# Fitting an antibody to the strands and loops of β-L-arabinobiosidase

This site on β-L-arabinobiosidase (HypBA2) from *Bifidobacterium longum* subsp. *longum* posed a problem of mixed chemistry. Charged and amide side chains lay among small nonpolar patches, and an antibody covering them had to compensate for the water it displaced. All structures and binding outcomes here were computed predictions, with no measurements behind them.

Target sequence: TNVDSASKSTTNVAKDADVTGTTYAEKDTNYPAKNAVDGKTVMESFWGTKGSENKTDTLNIKFKDGKQKIDDIRLYFYQSSSSQTISGYAEPANYKLEYQKDDGTWAPIADQVRTPNYAGANYNRIQFTPVETTTIRVTFTPQAGMAVGVKEIEAYNT

Starting antibody Fv: VH: QVQLVQSGAEVKKPGASVKVSCKAFGYTFTGHYLHWVRQAPGQGLEWVGWINPNSGYTNYAQKFQGRVTMTRDTSISTAYMELSRLRSDDTAVYYCARVRWGYDAFDIWGQGTMVTVSS VL: DIQMTQSPSSVSASVGDRVTIACRASQSISSYLNWYQQRPGKAPQLLIYAASSLQSGVPSRFSGSGSGTDFTLTINSLQPEDFATYYCQQSYYTPWTFGGGTKLEIK

Numbering is sequential along each chain. Each step mutated the template, the best design up to that point.

## 1. Heavy-chain Y57D and light-chain S53R

Taken together, Y57D/S53R appeared to strongly disfavor predicted binding. In CDR-H2, Tyr57 had rested against target Ala93 and Gln143 and hydrogen-bonded to the Ala144 backbone, while light-chain Ser53 had no stable contact. The variant yielded no reliable pose to explain the loss.

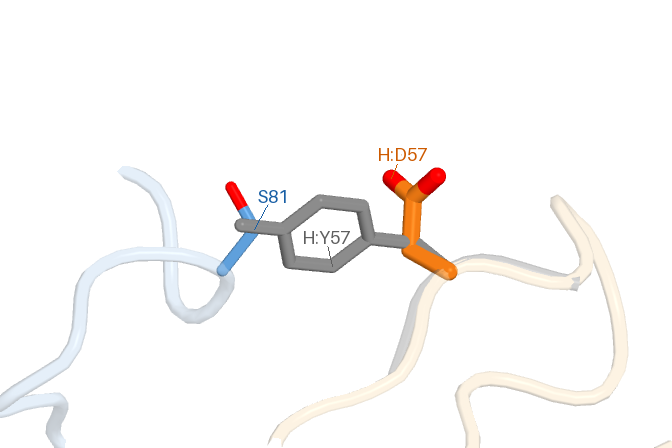
Heavy-chain Y57D near target Ser81, with the old binder overlaid on the new pose (old side chain gray, new orange, target blue). Only one of the repeated predictions is pictured each time, with dashes for its possible hydrogen bonds; some don't hold up in repeat predictions, and the text doesn't count them.

## 2. Heavy-chain Y57D and light-chain S28Y

Under Y57D/S28Y, predicted binding was essentially unaffected, and the template stayed. Heavy-chain Asp57 only grazed target Gln143, but light-chain Tyr28 gained a hydrogen bond to target Arg137, perhaps offsetting the lost packing.

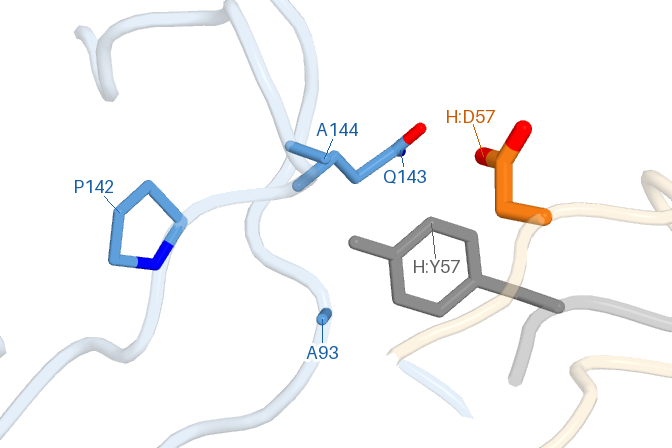
Heavy-chain Y57D with target Ala93, Gln143 and Ala144.

## 3. Heavy-chain Y57D/G102S

Variant Y57D/G102S was modelled as a severely compromised binder. Gly102 in CDR-H3 had brushed target Pro108, Ile109 and Gln112. Serine may have suited that space poorly, but no dependable pose emerged.

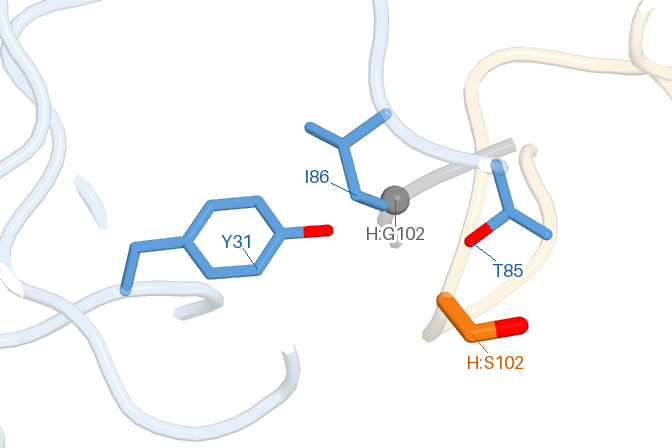
Heavy-chain G102S near target Tyr31, Thr85 and Ile86, with the old binder overlaid on the new pose.

## 4. Heavy-chain Y57D and light-chain Y92W

The Y57D/Y92W variant outperformed the template in predicted binding and replaced it. In CDR-L3, Tyr92 had hydrogen-bonded to target Arg137, whereas tryptophan lay against target Lys96, Glu98 and Thr139. Heavy-chain Asp57 made no lasting contact, so the likelier contributor was the broad indole covering these strand side chains.

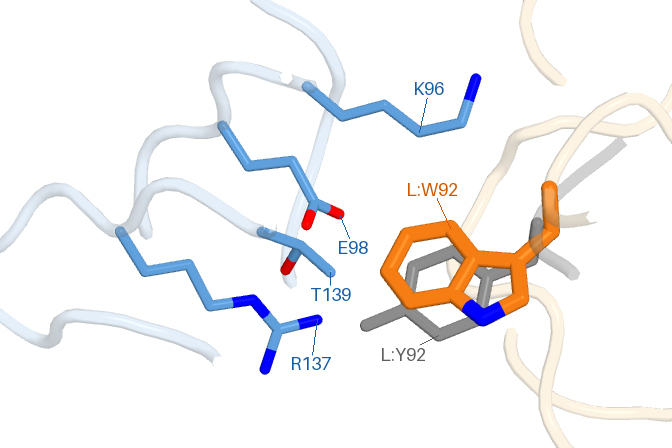
Light-chain Y92W with target Lys96, Glu98, Arg137 and Thr139.

## 5. Light-chain W92Y/T94Y/W96Y

As a set, W92Y/T94Y/W96Y appeared to weaken predicted binding greatly. Of the replaced residues, only Trp92 had consistently touched the target. Its removal was the natural suspect, although the variant could not be placed reliably.

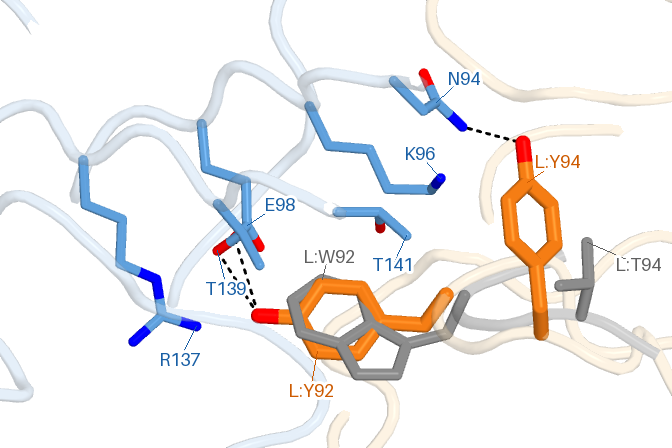
Light-chain W92Y/T94Y with target Asn94, Lys96, Glu98 and Thr139.

## 6. Heavy-chain N54R and light-chain W92Y

Under N54R/W92Y, computed binding was far worse, with no trustworthy pose. Heavy-chain Asn54 had no stable contact in this template, which again implicated the missing indole without excluding harm from the bulky arginine.

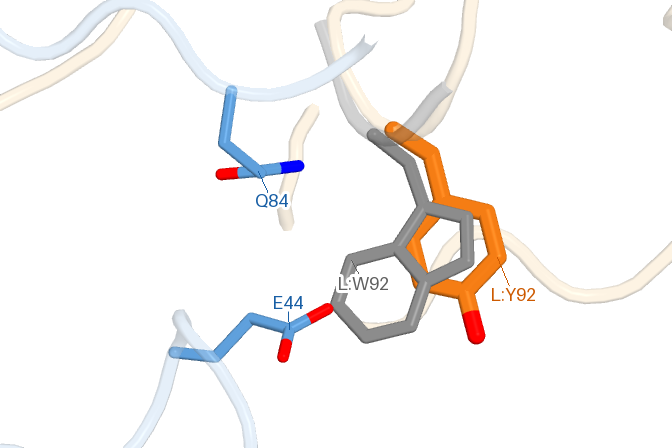
Light-chain W92Y near target Glu44 and Gln84, with the old binder overlaid on the new pose.

## 7. Light-chain S31N/W92Y

Variant S31N/W92Y behaved in the model as a much poorer binder. It gave up both the indole and light-chain Ser31, which had hydrogen-bonded to the backbone of target Trp106. The pose was uncertain, and the two effects could not be separated.

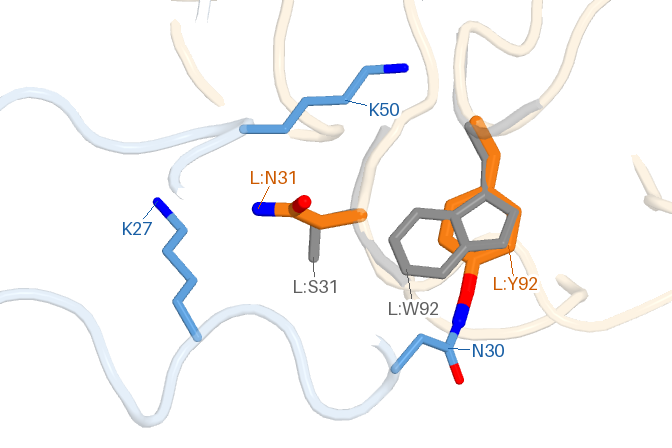
Light-chain S31N/W92Y near target Lys27, Asn30 and Lys50, with the old binder overlaid on the new pose.

## 8. Heavy-chain H32Y/W101H and light-chain W96Y

This variant's predicted binding far surpassed the template's, and all three mutations were carried forward. Heavy-chain Tyr32 packed against target Asn117, which the histidine had not steadily reached. Heavy-chain Trp101 had covered target Arg114 and Asn117, while the smaller His101 met Asn117 and Tyr118. Light-chain position 96, previously out of contact, now grazed target Asn94 and Lys96.

A better fit around the target's Asn117 loop plausibly outweighed the lost salt bridge between heavy-chain Arg100 and target Asp111, but no mutation could be credited alone.

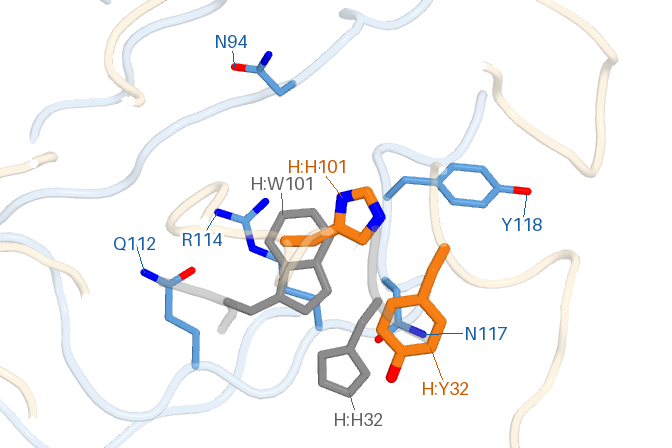
Heavy-chain H32Y/W101H with target Arg114, Asn117 and Tyr118.

## 9. Heavy-chain G102A

Taken on its own, G102A appeared neutral for predicted binding and was not kept. Alanine packed against target Gln112, which glycine had only brushed, but heavy-chain Asp104 lost its salt bridge to target Lys96. Gains and losses may have cancelled.

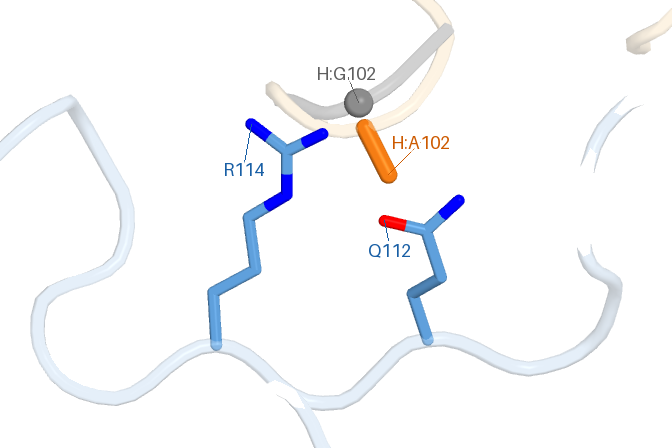
Heavy-chain G102A with target Gln112 and Arg114.

## 10. Heavy-chain V99I/G102A and light-chain Q27E

Under V99I/G102A/Q27E, modelled binding was about the same, leaving the template in place. Heavy-chain Ala102 again met target Gln112. The other two positions lacked stable target contacts both before and after mutation.

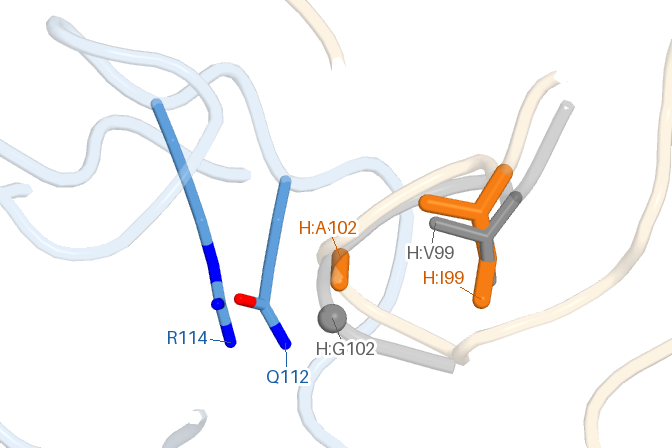
Heavy-chain V99I/G102A with target Gln112 and Arg114.

## 11. Heavy-chain H101W and light-chain W92Y/Y96W

Variant H101W/W92Y/Y96W was predicted to be a badly compromised binder. Heavy-chain Trp101 retained the packing against target Asn117 and Tyr118 and added Asn94 and Arg114. In the light chain, however, Tyr92 merely grazed target Lys96 and no longer covered Thr139, while Trp96 fell out of contact. Broader heavy-chain contact apparently could not make up for the light-chain losses.

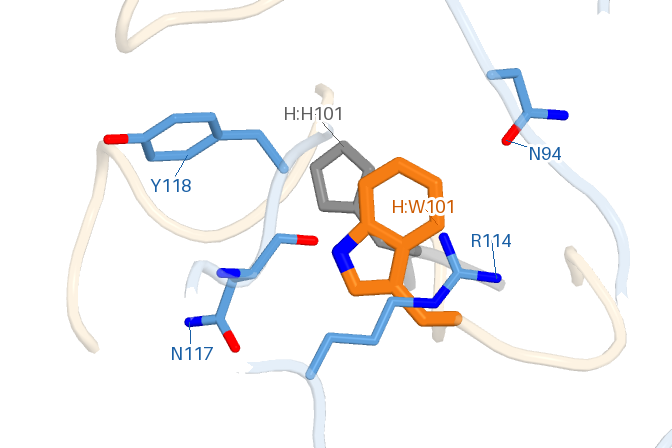
Heavy-chain H101W with target Asn94, Arg114, Asn117 and Tyr118.

## 12. Heavy-chain Y32H/H101W and light-chain W92Y

The Y32H/H101W/W92Y variant fell far below the template in computed binding. The replaced rings had covered both the target loop at Asn117 and the strand at Lys96. Disturbing both patches probably mattered, although no credible pose showed how.

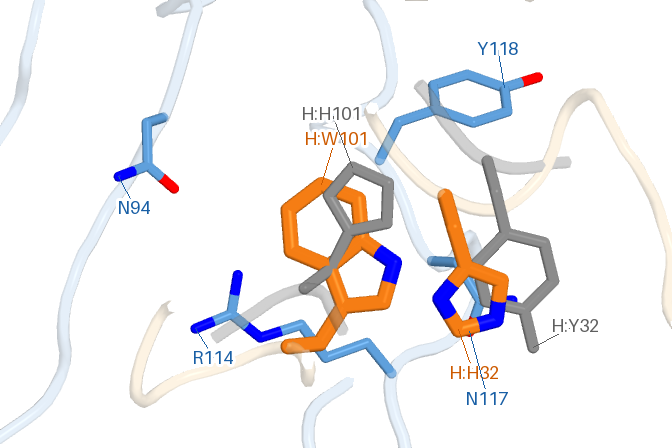
Heavy-chain Y32H/H101W with target Arg114, Asn117 and Tyr118.

## 13. Heavy-chain G102A and light-chain T94Y

As a pair, G102A/T94Y appeared binding-neutral in the prediction and was not retained. Unlike threonine, light-chain Tyr94 hydrogen-bonded to target Asn94 and lay against Thr141. Heavy-chain Ala102 met target Gln112, but its neighbor Tyr103 stopped packing there, one of several losses that may have balanced the gains.

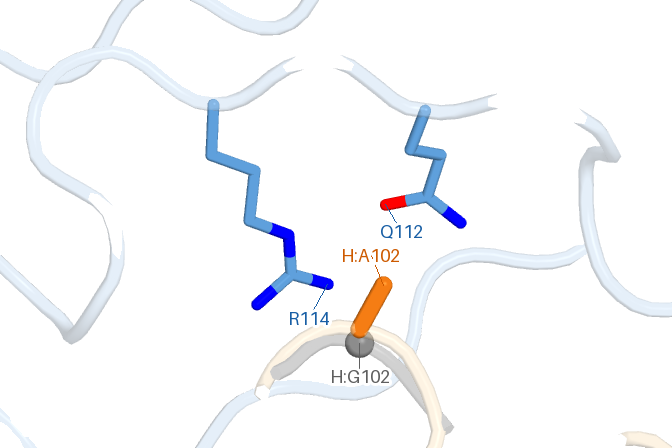
Heavy-chain G102A with target Gln112 and Arg114.

## 14. Heavy-chain D57N and light-chain S53R/T94Y

Under D57N/S53R/T94Y, predicted binding was better, and this variant became the template. Heavy-chain Asn57 hydrogen-bonded to target Gln143, which aspartate had scarcely touched, perhaps because an amide can donate as well as accept. Light-chain Tyr94 again engaged target Asn94 and Thr141, while light-chain Arg53 just reached target Ala110. The polar contacts offered a plausible explanation, though none of the mutations was tested alone.

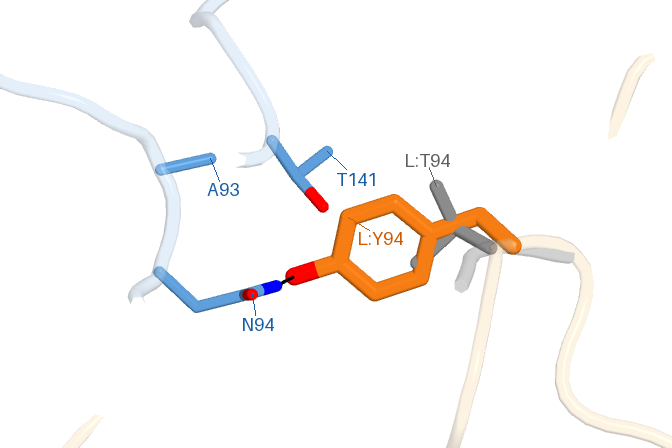
Light-chain T94Y with target Ala93, Asn94 and Thr141.

## 15. Heavy-chain G31V/Y103L

Variant G31V/Y103L was modelled as a weaker binder and was discarded. Heavy-chain Val31 kept glycine's backbone hydrogen bond to target Asn117 and added packing. Heavy-chain Tyr103 had hydrogen-bonded to the target backbone at Ile109, Asp111 and Gln112, whereas leucine only rested against target Pro108 and Ala110. Losing those bonds was the likelier cost.

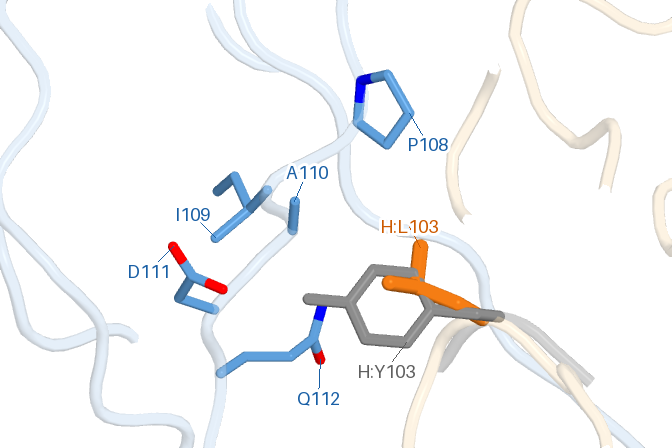
Heavy-chain Y103L with the target stretch from Pro108 to Gln112.

## What the target wants from a binder

The best design came from step 14 and was predicted to bind far better than the start, with a confidently modelled interface. It carried heavy-chain H32Y/Y57N/W101H and light-chain S53R/Y92W/T94Y/W96Y.

Final antibody Fv: VH: QVQLVQSGAEVKKPGASVKVSCKAFGYTFTGYYLHWVRQAPGQGLEWVGWINPNSGNTNYAQKFQGRVTMTRDTSISTAYMELSRLRSDDTAVYYCARVRHGYDAFDIWGQGTMVTVSS VL: DIQMTQSPSSVSASVGDRVTIACRASQSISSYLNWYQQRPGKAPQLLIYAASRLQSGVPSRFSGSGSGTDFTLTINSLQPEDFATYYCQQSWYYPYTFGGGTKLEIK

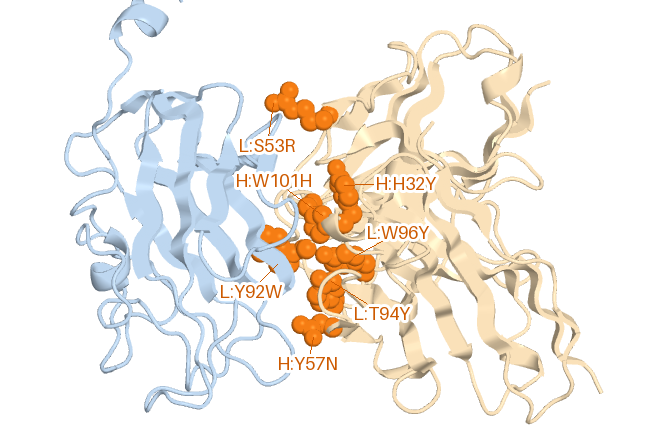
The final complex, with the target pale blue, the binder pale orange and side chains differing from the start as orange spheres.

Over the target's strands, the predictions favored light-chain aromatics: Tyr32 and Trp92 around target Lys96, and Tyr94 reaching target Asn94. Along its loops, they favored heavy-chain polar rings and an amide: Tyr32 and His101 at target Asn117, Tyr103 bonding to the backbone, and Asn57 at target Gln143. Heavy-chain position 102 accepted glycine or alanine, and the starting salt bridges appeared dispensable.

The predictions argued most consistently against returning light-chain Trp92 to tyrosine, and more tentatively against heavy-chain Ser102 or Leu103, although each was tried only alongside other mutations. Overall, they favored broad rings on the strands and hydrogen-bonding partners for the loops.